Biochemist: Which surface of the target does this binder cover?

Structural biologist: A mostly helical face, where exposed hydrophobic side chains lie among acidic ones. The target is a carrier domain-containing protein from Actinomycetes, and the binder is a 122-residue nanobody.

Biochemist: The target sequence is: MTSTQSTHSEVFTVVREVVSDILPEVTDIPGHKHLKDLGADSVDRVEIILALMDHFGVQAPMSDFSAVPDVDRLVAFLAERSTR

The starting nanobody is: QVQLQESGGGLVQAGGSLRLSCAASGTDISLAIVGWYRQAPGKEREFVATILTNGTTYYADSVKGRFTISRDNAKNTVYLQMNSLKPEDTAVYYCAVGRALSVERPSIPRYWGQGTQVTVSS

A model of the two together, with the target as the first chain:
Amino acid sequence: MTSTQSTHSEVFTVVREVVSDILPEVTDIPGHKHLKDLGADSVDRVEIILALMDHFGVQAPMSDFSAVPDVDRLVAFLAERSTR
Amino acid sequence: QVQLQESGGGLVQAGGSLRLSCAASGTDISLAIVGWYRQAPGKEREFVATILTNGTTYYADSVKGRFTISRDNAKNTVYLQMNSLKPEDTAVYYCAVGRALSVERPSIPRYWGQGTQVTVSS
Repeated sequence: MTSTQSTHSEVFTVVREVVSDILPEVTDIPGHKHLKDLGADSVDRVEIILALMDHFGVQAPMSDFSAVPDVDRLVAFLAERSTR
Repeated sequence: QVQLQESGGGLVQAGGSLRLSCAASGTDISLAIVGWYRQAPGKEREFVATILTNGTTYYADSVKGRFTISRDNAKNTVYLQMNSLKPEDTAVYYCAVGRALSVERPSIPRYWGQGTQVTVSS
């Protein structure tokens, strides 16, 4: 693992920013909710995931994200794999 | 003002090929996440392919191995080469510019093109 890897808290901050940009009506992002429960359709969810992978330098198949049940697990998934 | 113009759609026989183009103005696509999405009648719009700022590509499972996304930064244009087309690929195809989050790059709002029809006959 690299010394530049982001912490869980730093990852959550970025996730909040990306979600707010794509879903501007969402003002609170509880970690226990799935993105679909925040109103994200399938295109919104792809856009959120792509933006996060681009930002954190994560290389993972898109299918790996289909089993992620909520925002907390998304944050953990990204933090484990972040190269930034 | 960002504008995306898709072209290259049309009617093609199953097994055939098409190349879609997405010409962008008002934004530098080398600094953006650019993708292709499609919507068949009565279905939700779905992801097809994307190219990230570093050139990494991702594909929907249904098109992997048959479609190739590429980017020509000098022409500010993204392409979708579609080979081995199937009737199930029939849809309106949309180019989209998505957000890239970096402290060193400007944030780009999501923009969509008007769409181009692809029809694959059996």

How should I read your answers?

Structural biologist: Every structure and outcome comes from a computational prediction, and none is a measurement. Numbering is sequential along each chain and follows no antibody scheme. Residues are the nanobody's unless I assign them to the target. Each trial is compared with the working design, the best one so far.

Biochemist: Is the variant with L52P and Y58F predicted to bind more poorly or more strongly than the start?

Structural biologist: Far more poorly. In CDR2, L52 rests against target L50 and D54, and Y58 against target L50, M53 and M62. The variant cannot be placed reliably, so there are no new contacts to read. Proline may distort the loop, but the two mutations cannot be separated.

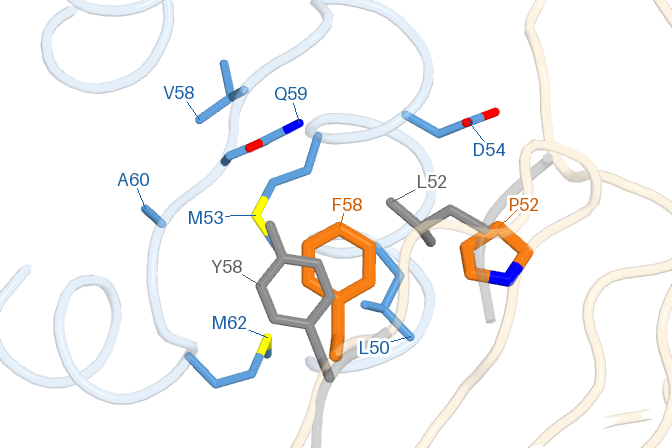
L52P and Y58F near target L50, M53, D54 and M62, with old side chains gray, new ones orange and target residues blue. Only one of the repeated predictions is pictured each time, with dashes for its possible hydrogen bonds; the discussion ignores those that don't recur across predictions.

Biochemist: Would G98L strengthen the grip?

Structural biologist: Yes, predicted binding improves, and G98L enters the working design. Glycine at this CDR3 position only grazes target E47, whereas leucine packs against it. Even glutamate has a hydrocarbon stretch, and covering it probably outweighs the loss of L101's backbone hydrogen bond to target H55.

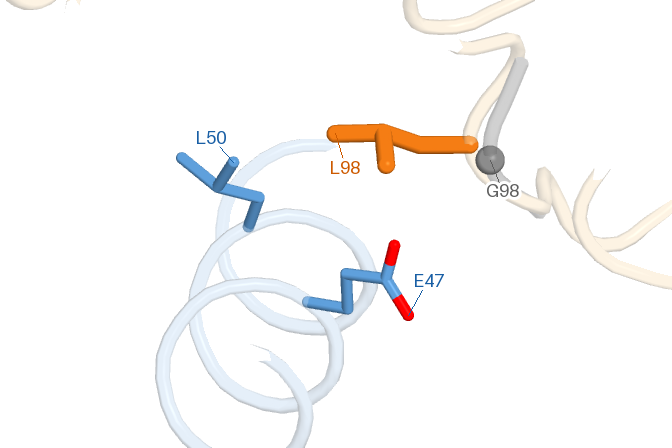
G98L beside target E47 and L50.

Biochemist: Does S107K weaken or strengthen the hold?

Structural biologist: Neither: the modelled hold is essentially unchanged, so serine stays. In CDR3, lysine lies against target D21, which serine hardly reaches, but forms no salt bridge. Y37 gains a hydrogen bond to target E47 while Y58 loses one to the backbone of target V58, perhaps an even trade.

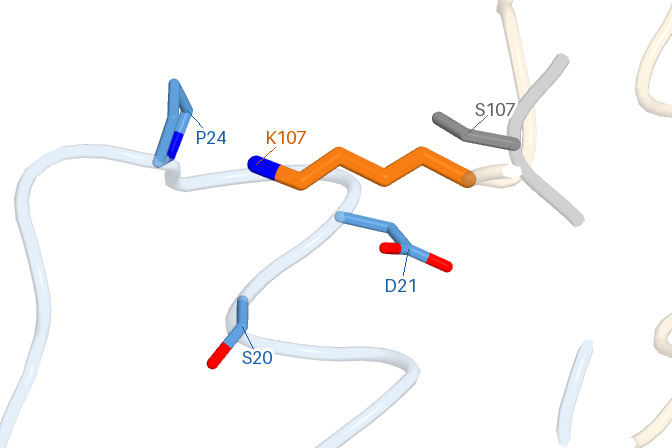
S107K beside target S20, D21 and P24.

Biochemist: Good or bad for binding: L52T?

Structural biologist: Bad, by prediction. Leucine spans target L50, M53 and D54, while the shorter, more polar threonine just brushes that aspartate. New contacts elsewhere, including hydrogen bonds from S107 and R110, apparently cannot replace the lost packing.

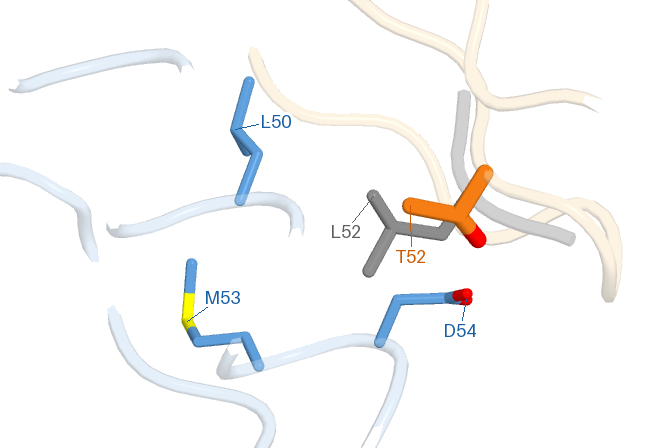
L52T facing target L50, M53 and D54.

Biochemist: How does the I33R variant bind compared with the working design?

Structural biologist: It is predicted to bind far more poorly. In CDR1, isoleucine sits on target L50, A51 and D54, and arginine keeps only the first two. L52 also comes off target L50, and L98 off target E47. Despite new framework contacts, a long charged side chain seems to disturb this largely nonpolar patch.

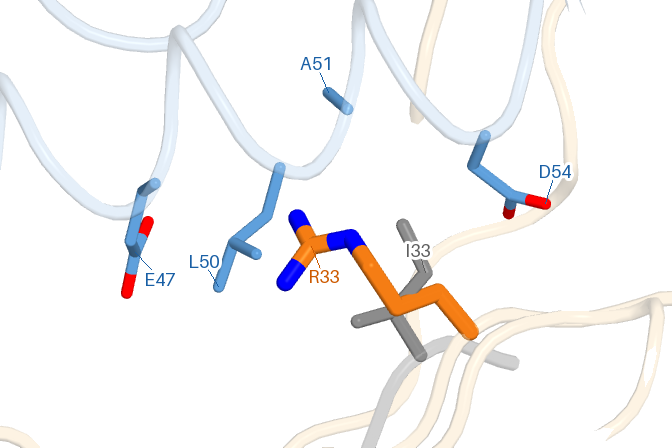
I33R near target E47, L50, A51 and D54.

Biochemist: Would T50I, T53K, T56S and L101W together tighten the grip?

Structural biologist: No, the computed grip is much weaker, and the nanobody shifts. In CDR3, tryptophan extends leucine's contacts with target V18 and H55 to target V14, E17, D21 and A51. CDR2, however, loosens: position 50 now only skims the surface, and positions 53 and 56 lose their hydrogen bonds to target D54 and Q59, respectively. One loop's gain may come at another's expense.

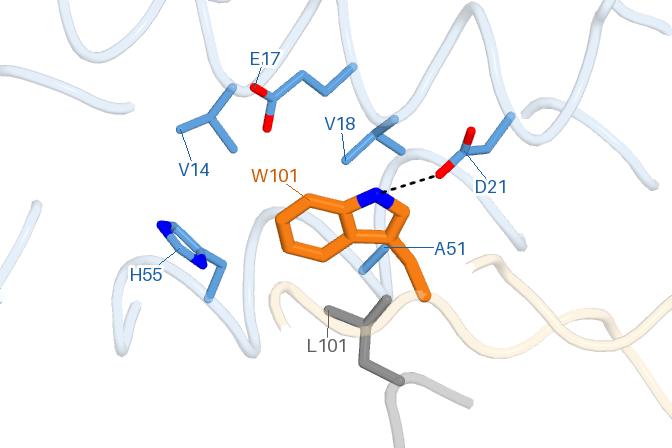
L101W near target V18, D21 and H55, with the old binder laid onto the new pose.

Biochemist: Do T53S and L98Y weaken or strengthen binding?

Structural biologist: They weaken it in the prediction. Serine keeps threonine's hydrogen bonds to target D54 but, lacking the methyl group, loses the packing. Tyrosine leaves leucine's partner, target E47, for target I22 and A51. Either change could be responsible.

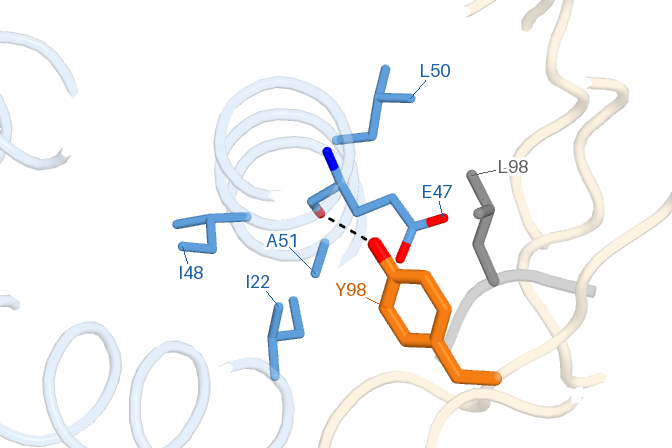
L98Y among target I22, E47 and A51.

Biochemist: Good or bad: L98G with P106S?

Structural biologist: Bad for predicted binding. Glycine gives up the packing on target E47, serine loses proline's faint touch on target D21, and R110's salt bridge to target D44 disappears. Since G98L helps by itself, its reversal is the likelier cause.

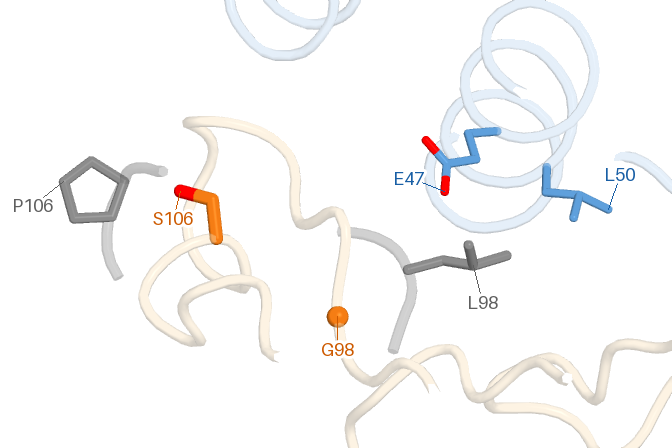
L98G and P106S, shown with target E47 and L50.

Biochemist: Does the variant with L98P and R99M bind more strongly or more poorly than the working design?

Structural biologist: More poorly, the model says. Methionine settles against target D21, where R99 has no lasting contact in the working design, but proline makes none in place of leucine. This again suggests that covering target E47 from position 98 matters.

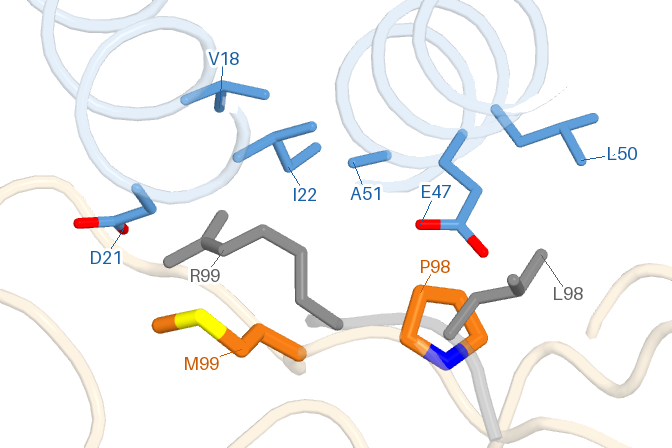
L98P and R99M near target D21, I22 and E47.

Biochemist: Would I33F, R99Y, L101I and S107D improve the hold?

Structural biologist: No, the expected hold is far weaker. F33 keeps isoleucine's partners, I101 trades target H55 for target A51, and neither Y99 nor D107 engages steadily. Meanwhile, L52 leaves target L50 and D54, and T53 loses its backbone hydrogen bond to that aspartate. The larger ring may displace CDR2, though this trial cannot single it out.

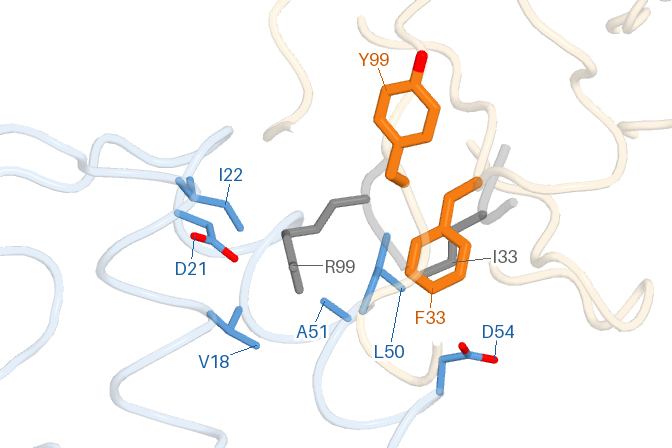
I33F and R99Y with target D21, L50, A51 and D54.

Biochemist: Do L52K and T53Y weaken or strengthen the grip?

Structural biologist: They greatly weaken the predicted grip. Lysine exchanges leucine's broad packing for a salt bridge with target D54. Tyrosine still hydrogen-bonds to that residue, but without threonine's backbone bond or packing. Pairing charges appears a poor substitute for a close fit here.

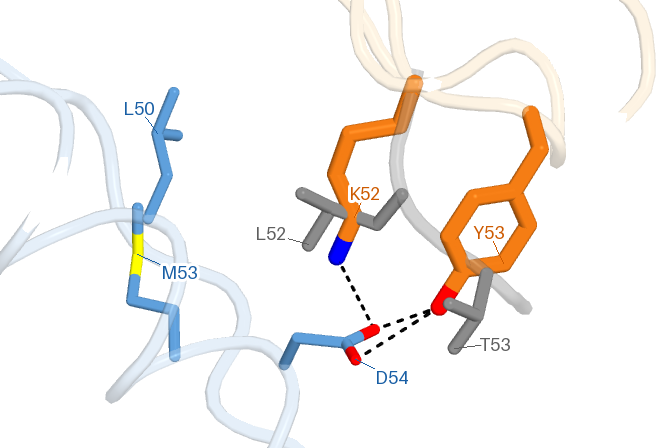
L52K and T53Y beside target L50, M53 and D54.

Biochemist: Good or bad: T50V with R110L?

Structural biologist: Very bad for computed binding. Valine meets target L50 as threonine does. In CDR3, leucine still lies against target E47 but cannot make arginine's salt bridges to target D44 and E47, and Y58 loses contacts with target A60 and M62. I suspect the missing charge, although neither mutation is isolated.

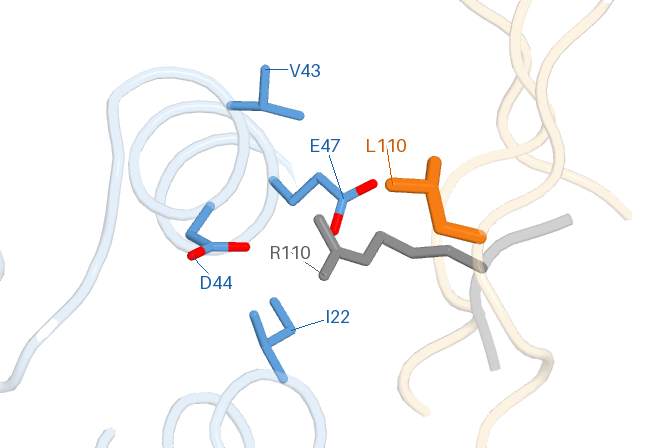
R110L near target I22, V43, D44 and E47.

Biochemist: Is binding poorer, stronger or comparable for the T53I variant?

Structural biologist: Poorer, as modelled. Isoleucine preserves the backbone hydrogen bond and the packing with target D54, but has no hydroxyl for the side-chain hydrogen bond. Both residues are branched near the backbone, so the comparison suggests that the hydroxyl matters.

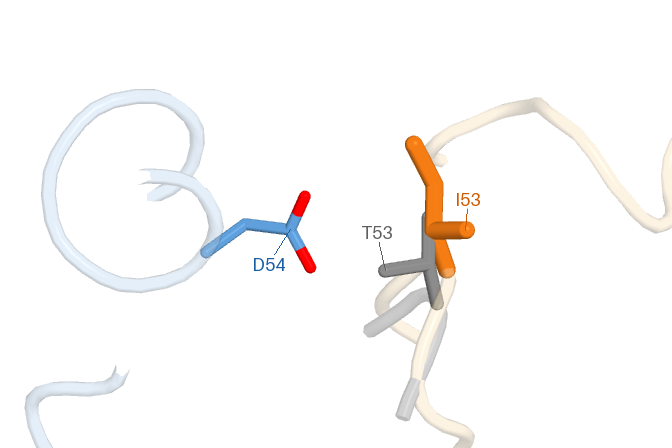
T53I beside target D54.

Biochemist: Would L52Y strengthen binding?

Structural biologist: No, predicted binding falls sharply. Leucine fits against target L50, M53 and D54, while tyrosine yields no trustworthy arrangement of the complex. The rigid ring may be too bulky, but there are no contacts to confirm that.

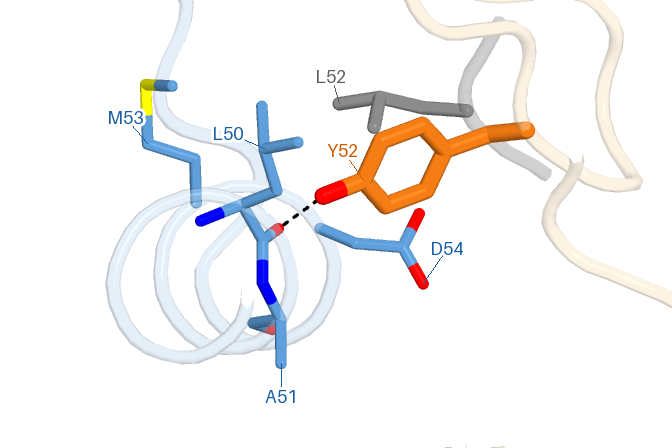
L52Y with target L50, A51, M53 and D54.

Biochemist: Do T50Y and L52M loosen or tighten the grip?

Structural biologist: They tighten the modelled grip, and both join the working design. Tyrosine keeps threonine's contact with target L50 and adds packing and a hydrogen bond to target E47. Methionine holds target M53 and D54 but leaves target L50. Framework R45 gains salt bridges to target D41 and D44 and a backbone hydrogen bond to target S42. These gains seem to outweigh the losses, which include T53's backbone bond, but the credit belongs to the pair.

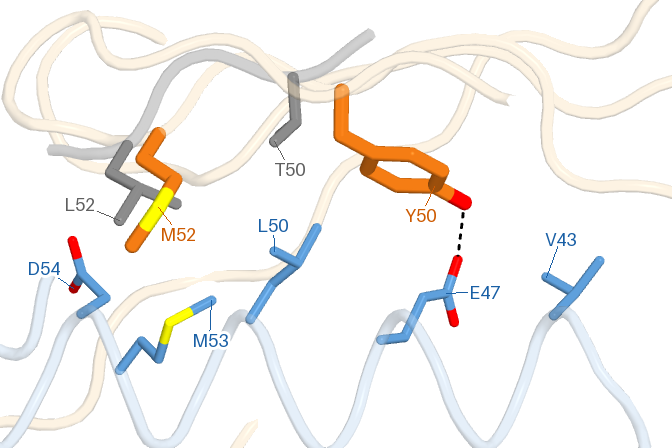
T50Y and L52M facing target E47, L50, M53 and D54.

Biochemist: Good or bad: T56L, Y58R, L101E and R110H?

Structural biologist: Very bad for predicted binding, with no dependable placement of the nanobody. Beforehand, T56 grazes target Q59, Y58 covers target L50, M53, P61 and M62, L101 meets target H55, and R110 pairs with target D44 and E47. Losing aromatic packing and making CDR3 more negative against an acidic surface could both hurt.

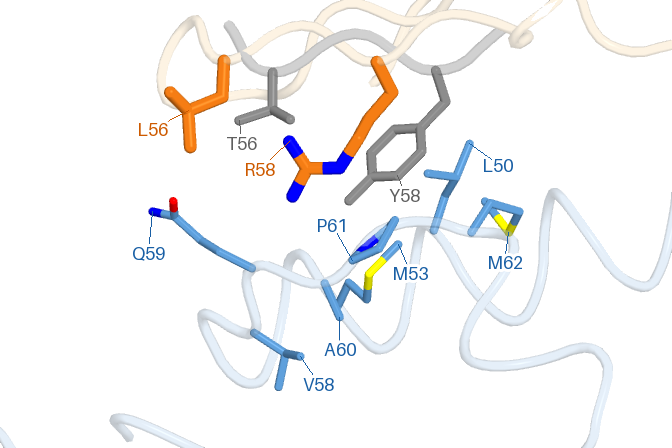
T56L and Y58R near target M53, Q59, P61 and M62.

Biochemist: Does the variant with I33F alone bind more poorly or more strongly than the working design?

Structural biologist: Far more poorly, in the prediction. Phenylalanine touches target L50 and D54 just as isoleucine does, so its own contacts do not explain the drop. However, M52 leaves target M53, and R45 loses its salt bridges. Extra bulk here may alter how the whole nanobody sits.

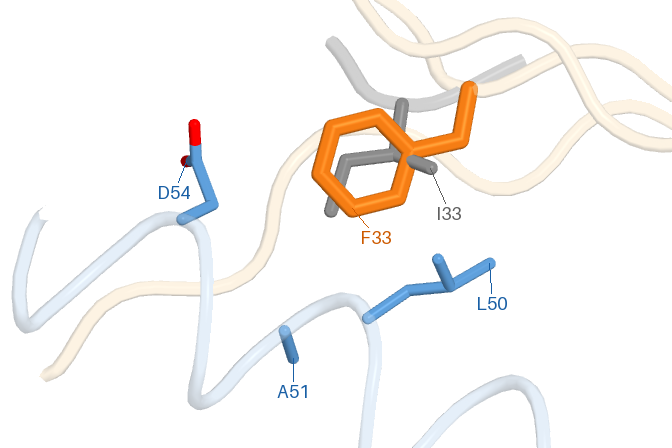
I33F against target L50, A51 and D54.

Biochemist: Would M52L, E104D, S107K and P109E strengthen the grip?

Structural biologist: Yes, the predicted grip is stronger, and all four enter the working design. Leucine regains target L50 in place of target M53, and T53 recovers its backbone hydrogen bond to target D54. Positions 104 and 109 make no stable contact before or after, and 107 still only brushes target D21. P106 takes over target H55 from L101, while I33 leaves target L50. The restored CDR2 fit is a plausible cause, but CDR3 may contribute indirectly.

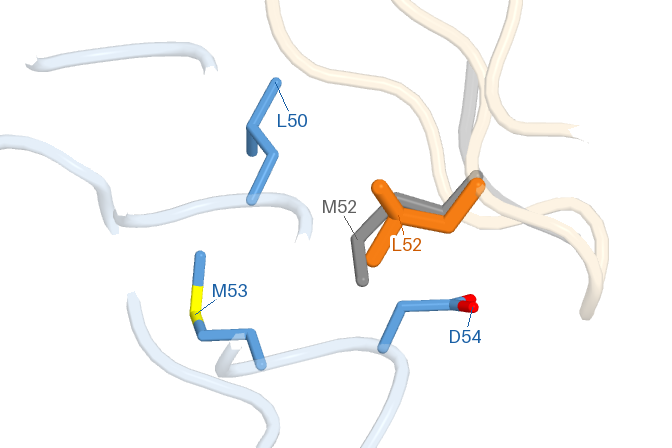
M52L beside target L50, M53 and D54.

Biochemist: Do I33M, L52R, Y58W and P106S weaken or strengthen binding?

Structural biologist: They weaken computed binding greatly. M33 trades target A51 for target L50. R52 leaves target D54 and hydrogen-bonds to target V58 and Q59. W58 reaches further, to target V46, I49 and F65, but loses tyrosine's hydrogen bond, and S106 swaps proline's packing for a bond to target E17. T53 loses its backbone bond and packing with target D54, which may cost more than all the new contacts supply.

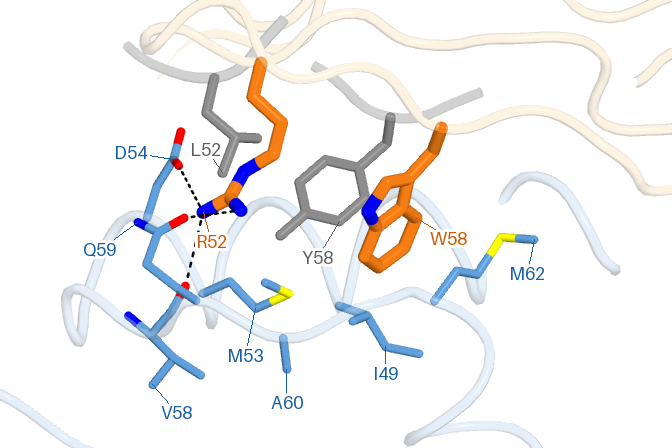
L52R and Y58W among target I49, M53, D54, Q59 and M62.

Biochemist: Which design is best overall?

Structural biologist: The one carrying T50Y, G98L, E104D, S107K and P109E, with leucine restored at 52. It is predicted to bind far better than the start, with a confidently modelled interface.

Its sequence is: QVQLQESGGGLVQAGGSLRLSCAASGTDISLAIVGWYRQAPGKEREFVAYILTNGTTYYADSVKGRFTISRDNAKNTVYLQMNSLKPEDTAVYYCAVLRALSVDRPKIERYWGQGTQVTVSS

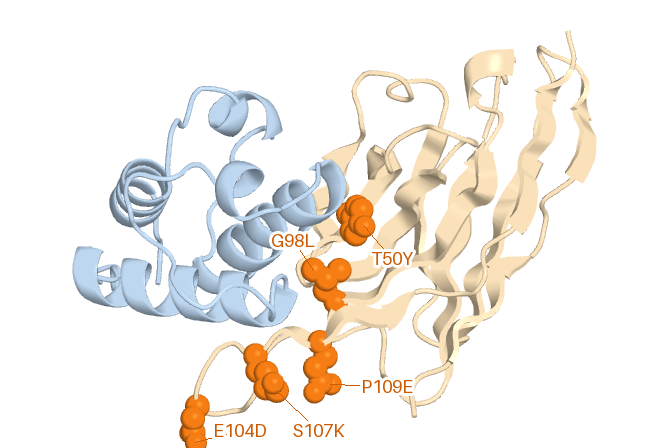
The whole final complex, with the target pale blue, the binder pale orange and side chains that differ from the start as orange spheres.

Biochemist: What does this target want from a binder?

Structural biologist: Around target L50, A51 and D54, the predictions favor medium-sized aliphatic side chains, I33 and L52, alongside T53, which offers that aspartate packing and both backbone and hydroxyl hydrogen bonds. Y58 covers the neighboring patch at target M53, P61 and M62. At target E47 they favor leucine at 98 and, on evidence from a paired mutation, tyrosine at 50.

Positive charge appears useful where it meets an acid directly: R110 with target D44 and E47, R45 with target D41 and D44, and R105 with target E17. Y37, F47, P106 and I108 add packing, although none of these charged or packing positions is tested alone.

The predictions disfavor arginine or phenylalanine at 33, threonine or tyrosine at 52, and removing the hydroxyl at 53. Combined mutations also caution against charge at 52 and against replacing L98 or R110. Above all, they favor adding contacts while keeping the fit around target D54.